A two-helix minibinder against a cellobiose transporter subunit

An arginine on one of the target's helices, with two more close by, gives this site a strongly basic edge. Beside it run a short strand, a serine and glycine loop, and a second helix bearing isoleucines and small polar residues. The target is PTS cellobiose transporter subunit IIC from Lactobacillales, possibly just one domain of it, and the binder is a 78-residue miniprotein. All the structures and outcomes here are computed, and none has been measured at the bench.

Target sequence: MNKKCILIVCESGISASLFVSKFIQLHKDQGEDNYIDYASISRVERRLQENQYDVLLLAPQVKKYGEAIGKSIKEAAQTSKIVYIKPEDYNTMNISKINLQVSEVLKDN

Starting binder: MSEKEKIQEVKLKVYRKLAAVLNRGEMAYLEVIREIIKEAEPYFSKEELEELKRALTDAVEQLFDKPRRAMARWLQED

Backbone model:
Amino acid sequence: MNKKCILIVCESGISASLFVSKFIQLHKDQGEDNYIDYASISRVERRLQENQYDVLLLAPQVKKYGEAIGKSIKEAAQTSKIVYIKPEDYNTMNISKINLQVSEVLKDN
Amino acid sequence: MSEKEKIQEVKLKVYRKLAAVLNRGEMAYLEVIREIIKEAEPYFSKEELEELKRALTDAVEQLFDKPRRAMARWLQED
């Protein structure tokens, strides 16, 4: 399957719901056939055990966990790339700019 | 507006309403968990408290995150 899998990582499911829906809708509007999933920071290890992901897209609030997440990716024997959402893009919900970051990383895969 | 676009608008409306309910529910649930742990602290060992914390926070996945993921999957389907 050529479909890429993107895991959106947020501090909590409460903060994720709006972002996730907007990110999904952007992909549908642009005809991108990628699968989008989400996890709170406490569930990332479980998600990695359940599925393979090409990109982990980290909200600004979980940037501090980037090193630990990188370790979890290695422990799950995955080659996932980490994309850090800039605070200004997240605060303004600049989904298009965030998706450009993701698209650049997916090109290299 | 196409039928497909009308269906997607309904899905977004449903998603938004369910997400609001799930968010309010999780906030209330976590507040109660914090109270339970505070009340339990004098009566339980450190190990027993950690087990209780894990059980209560693992329920968040079943009660709130699984429905959110299911709705996100549904929103993505054509």

The arginine is the target's R43, and its companions are R46 and R47. The binder's second helix meets them with D58 and E61, then continues along the strand, where its R69 pairs with the target's D37 and E50. Farther on, binder residues L75 and Q76 rest against the target's I24. The first helix lays Y15 against the target's S17 and S21, and gathers N23, E26 and M27 around its I14. This is our initial working design.

M27D/Q76Y is predicted to destabilize the complex severely. Binder M27 had covered the target's I14, while Q76 lay against I24 and hydrogen bonded to the I36 backbone. The variant cannot be placed reliably, so its contacts are unknown. A charge beside an isoleucine and a ring in place of a backbone-binding amide are both plausible liabilities.

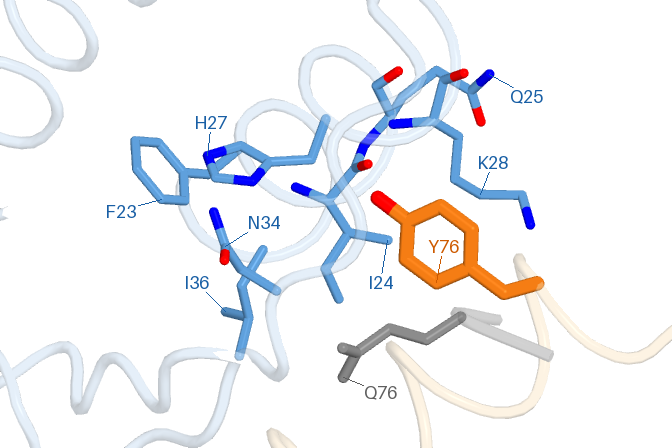
Q76Y laid onto the earlier pose near target I24, K28 and I36, with the old side chain gray, the new one orange and target residues blue. In every panel, a dashed line is a polar contact in that particular model; the discussion ignores those that don't recur across predictions.

With N23Y/E26Q, the binder is predicted to bind more strongly than the working design. Y23 gives up the asparagine's hydrogen bond to the target's I14 backbone but lies across both G13 and I14. Q26, now neutral, hydrogen bonds to the target's S12, where the glutamate had simply leaned on I14. On the second helix, E61 leaves the arginines for the target's S40, and Q62 takes up R43. Either change could be responsible, and both go forward into the working design.

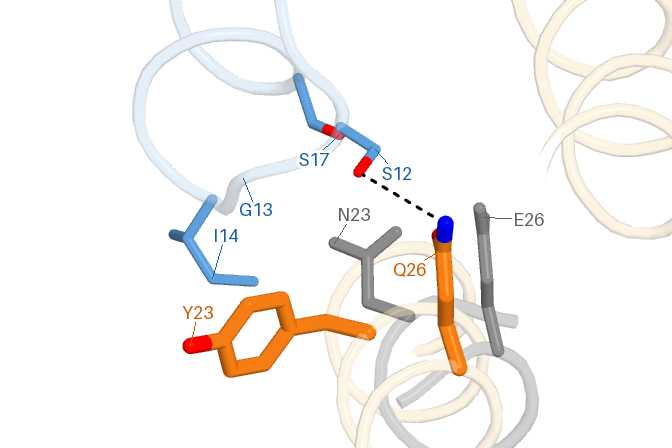
N23Y/E26Q beside target S12, G13, I14 and S17.

R69D/A72F performs far worse than the working design in the prediction. No dependable pose emerges. Binder R69 had formed salt bridges with the target's D37 and E50, which an aspartate would be expected to repel. A72 only grazed the target's V20 and I24, and there may be too little room there for a phenylalanine.

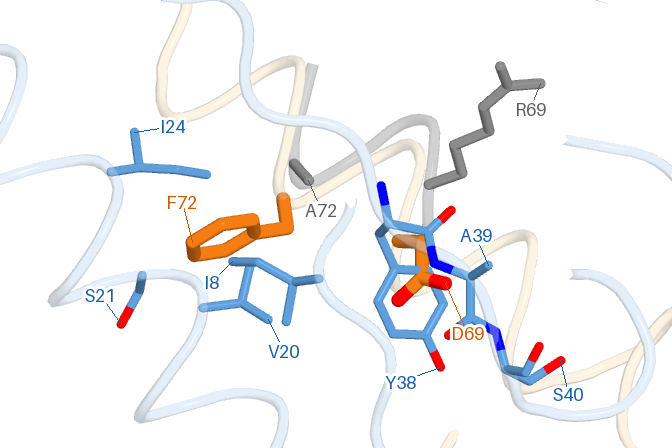
R69D/A72F laid onto the earlier pose, with target V20, I24 and Y38.

Given Y15D/D65E, binding is expected to fall short of the working design. Binder Y15 had rested on the target's S17 and S21 and hydrogen bonded to the S17 backbone, whereas D15 manages only a hydrogen bond to S21. E65 retains the aspartate's bonds to S40 and R47, and adds a salt bridge to R43 and contact with Y38. The lost ring looks the likelier cost, although the changes are not tested apart.

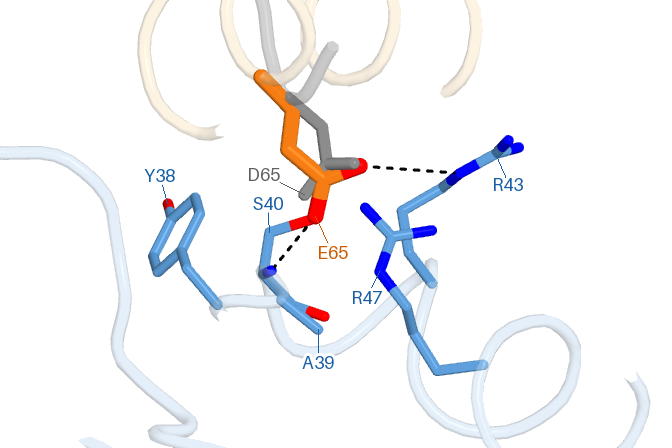
D65E among target Y38, S40, R43 and R47.

The modelled complex is much less stable with Q62D/R69I. D62 turns the glutamine's hydrogen bond with the target's R43 into salt bridges with R43 and R46, which seems a good match. I69, however, only leans on R47 and cannot pair with D37 or E50. I suspect those pairings are worth more than relieving the repulsion between the binder's R69 and the target's R47.

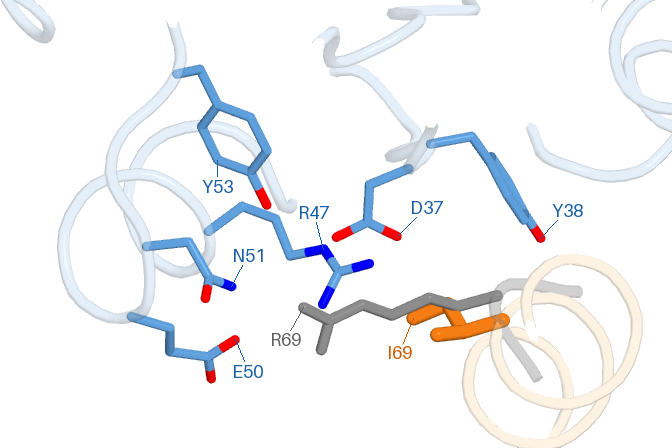
R69I near target D37, R47 and E50.

The Q26N/R73Y binder is predicted to bind much more weakly than the working design. Its position on the target is uncertain. Shortening Q26 could put the target's S12 out of hydrogen bonding reach, and R73 had only brushed Y35. Contacts this modest do not readily explain so large a drop.

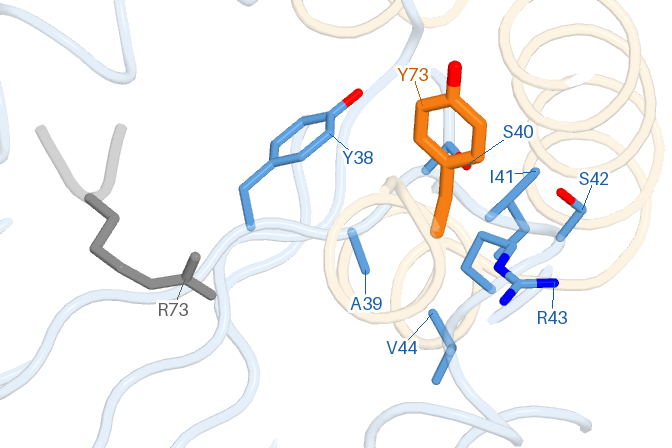
R73Y laid onto the earlier pose, with target Y38, S40 and R43.

Against the target, Y23N/Q62E is computed to do better than the working design. The restored N23 stays against the target's I14 and hydrogen bonds to S17, giving up the tyrosine's contact with G13. E62 still lies along R43, but now forms salt bridges with R43 and R46. An acid suits that basic cluster, and the similar pairing by D62 may earlier have been masked by the loss of R69. Both changes are kept, and in this new working design D65 pairs with the target's R46 and R47.

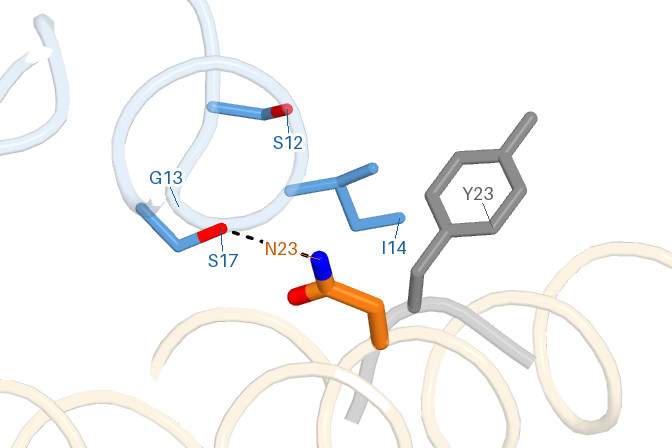
Y23N beside target G13, I14 and S17.

L30I/E61L is expected to bind less well than the working design. Binder L30 was only at the fringe of the target's I14, and I30 makes no lasting contact. E61 had hydrogen bonded to S40 and the G13 backbone, while leucine merely touches S12. The binder's D58 also loses R43. Despite new backbone hydrogen bonds elsewhere, this polar recess seems to prefer a side chain that can accept hydrogen bonds.

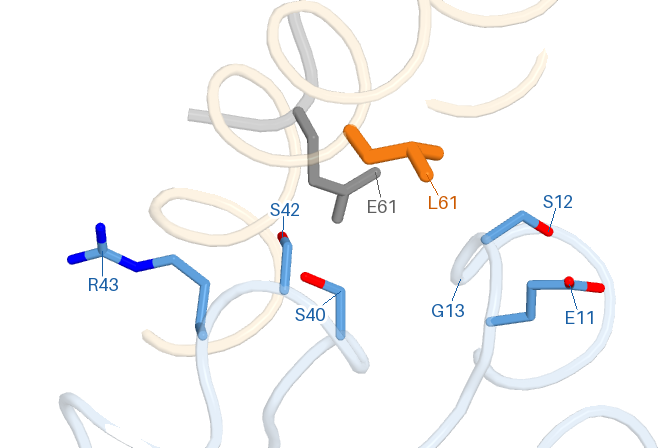
E61L near target S12, G13 and S40.

E61I/R69M sharply destabilizes the predicted complex. I61 scarcely reaches the target's S40 and S42, and the glutamate's hydrogen bonds are gone. M69 rests on R47 as isoleucine did, again leaving D37 and E50 unpaired. The binder's D58 and D65 also lose salt bridges, to R43 and R47 respectively. Hydrophobic contact appears a poor substitute for this polar network.

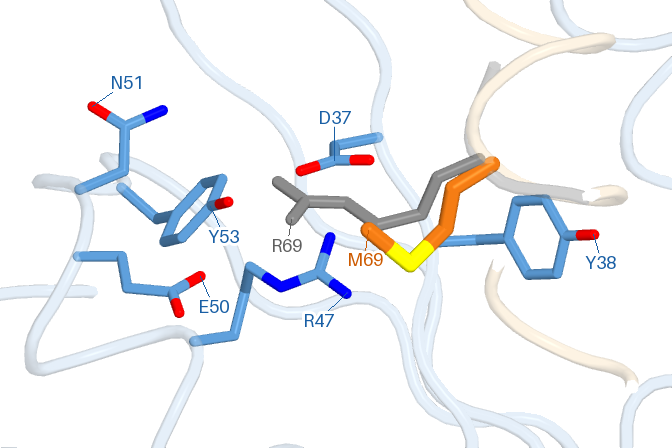
R69M near target D37, R47 and E50.

With Y15R/D65N, predicted binding is far weaker than for the working design. There is no trustworthy pose to inspect. Asparagine keeps the shape of D65 but lacks the charge that paired with the target's R46 and R47. Arginine at 15 replaces the flat ring against S17 and S21 with a flexible cation. Either could account for the loss.

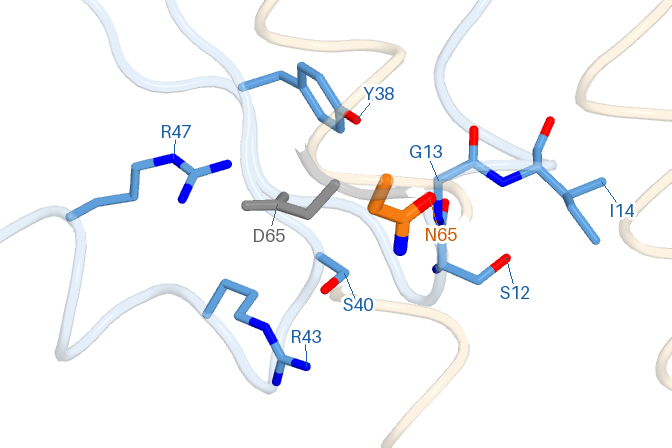
D65N laid onto the earlier pose, with target Y38, S40, R43 and R47.

The E61F/D78N variant fares much worse than the working design in the model. F61, like leucine, touches the target's S12 without replacing the hydrogen bonds to G13 and S40, and once more the binder's D58 loses R43. At the binder's tail, N78 trades a salt bridge with the target's K28 for a glancing contact. Removing an acid from each end of the interface probably compounds the damage.

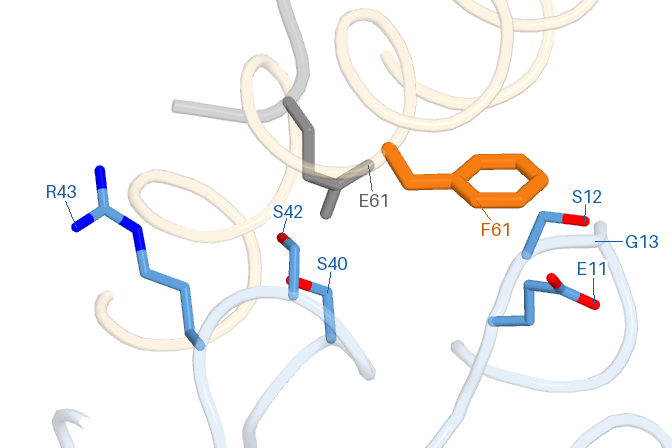
E61F near target S12, G13 and S40.

Given L75V/E77L, the binder is expected to trail the working design. L75 had covered the target's S21 and I24, and the shorter valine hardly reaches I24. E77 was only marginally in touch with K28, and L77 finds no stable partner. The binder's R16 gains a hydrogen bond to S21, but Q8 loses its bond to Q25 and Q76 its backbone bond to K28. This end of the interface seems to need the leucine's reach.

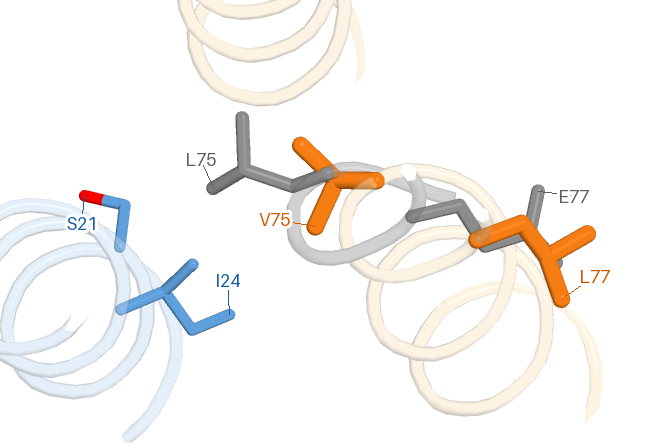
L75V/E77L, with target S21 and I24.

D65Y/Q76Y is predicted to leave the complex far less stable. The binder has no well-defined placement. Tyrosine cannot supply the salt bridges from D65 to the target's R46 and R47. Q76 had fitted against I24, Y35 and I36 while bonding to the strand's backbone. Tyrosine at 76 has now accompanied a steep fall with two different partners, which casts suspicion on it without isolating it.

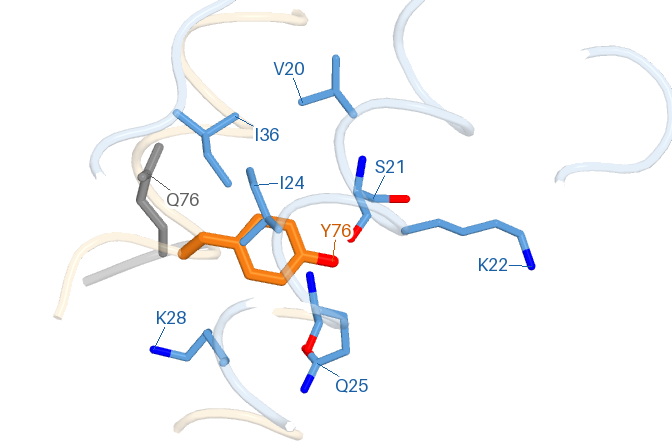
Q76Y laid onto the earlier pose near target I24, K28 and I36.

The E62M/D65F binder is computed to bind much more weakly than the working design. It also docks differently. Both acids had paired with the target's arginine cluster, whereas M62 has no consistent contact and F65 settles against V20 and Y38. The ring finds a hydrophobic surface, but apparently not one that makes up for the salt bridges.

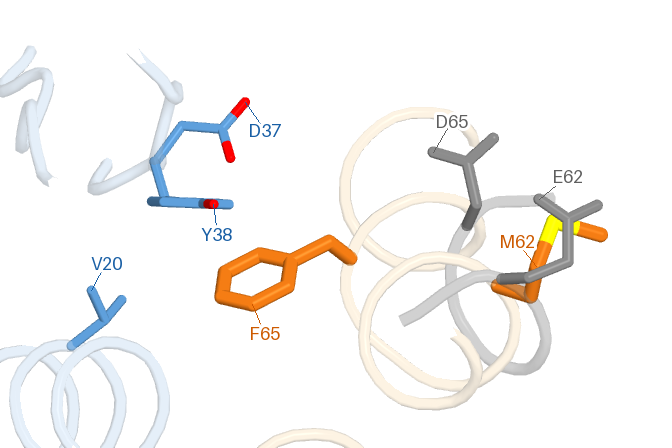
E62M/D65F with the old binder laid onto the new pose, near target V20, D37 and Y38.

In the prediction, D65G/Q76D performs far below the working design. Again the pose is unresolved. Glycine removes the acid facing the target's R46 and R47 and may loosen the binder's helix. Aspartate at 76 is shorter than glutamine and cannot donate a hydrogen bond, so it probably suits I24 and the I36 backbone poorly.

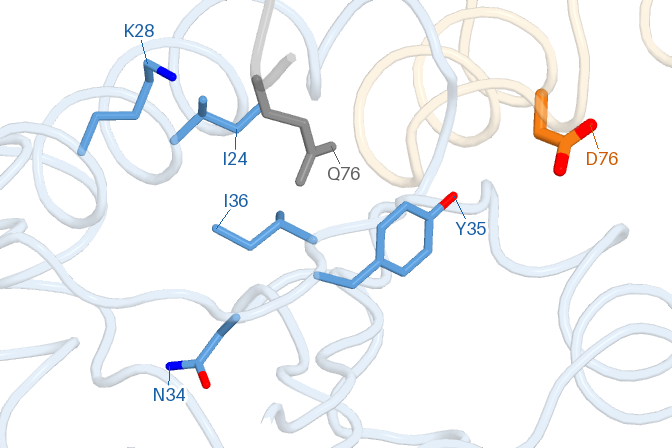
Q76D laid onto the earlier pose near target I24, K28, Y35 and I36.

E61H/D65Q is expected to fall well short of the working design. No convincing complex is obtained. Both new side chains can hydrogen bond, but neither is negatively charged. The original acids engaged the target's G13, S40, R46 and R47, and this result suggests that polarity alone is not enough for the pair.

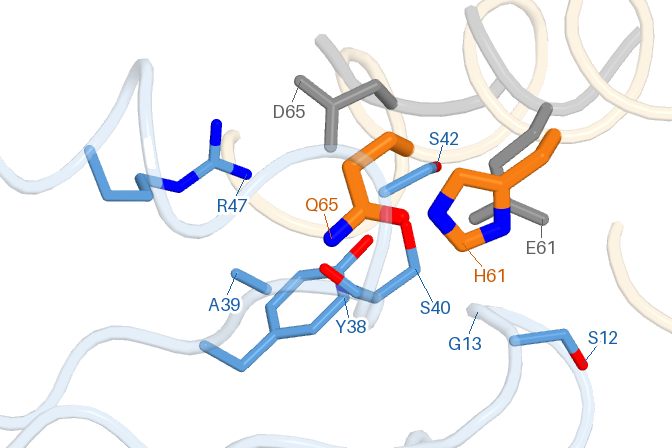
E61H/D65Q laid onto the earlier pose, with target S12, G13, S40 and R47.

N23W/L75Q greatly destabilizes the modelled complex. W23 still touches the target's I14 but loses the hydrogen bond to S17. Q75 stays against S21 and I24 and adds hydrogen bonds to S21, while the binder's E61 loses its bond to S40. Burying an amide against I24 may be costly, and tryptophan may be too large where tyrosine was tolerated, but the contacts do not fully explain the size of the fall.

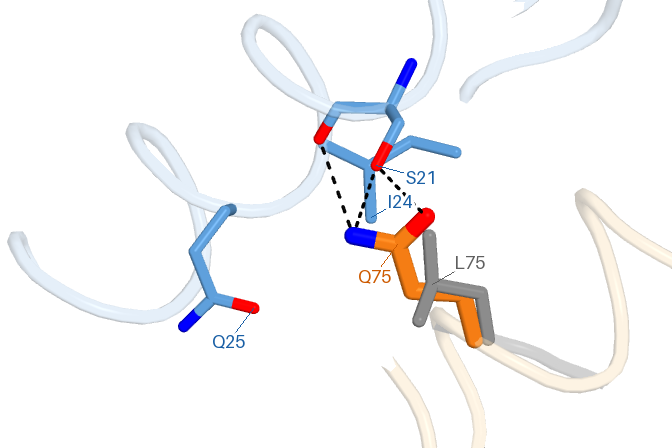
L75Q beside target S21, I24 and Q25.

The best design overall is the one reached with Y23N/Q62E, and it is predicted to bind far better than the start, with a confidently modelled interface. Because position 23 returns to asparagine, the net change is just E26Q/Q62E.

Final binder: MSEKEKIQEVKLKVYRKLAAVLNRGQMAYLEVIREIIKEAEPYFSKEELEELKRALTDAVEELFDKPRRAMARWLQED

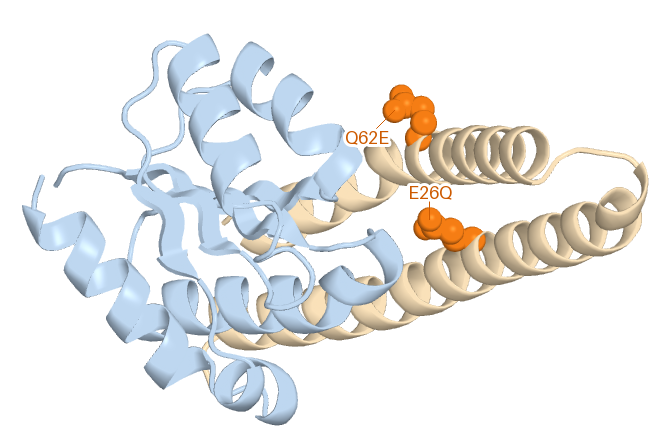
The final complex, with the target pale blue, the binder pale orange and the side chains that differ from the start as orange spheres.

The predictions favor a binder whose second helix follows the target's charges, though paired changes leave each position's share an inference. That means acids at 58, 62 and 65 facing the target's R43, R46 and R47, a glutamate at 61 bonding to G13 and S40, and an arginine at 69 for D37 and E50. Toward the tail, they favor a leucine at 75 on I24, a glutamine at 76 against the I36 backbone, and an acid at 78 near K28. On the first helix, they favor a tyrosine at 15 over S17 and S21, and neutral amides at 23 and 26 around I14. They argue against neutralizing the acids at 61 and 65, removing the positive charge at 69, shortening 75, or trading the second helix's polar contacts for hydrophobic bulk.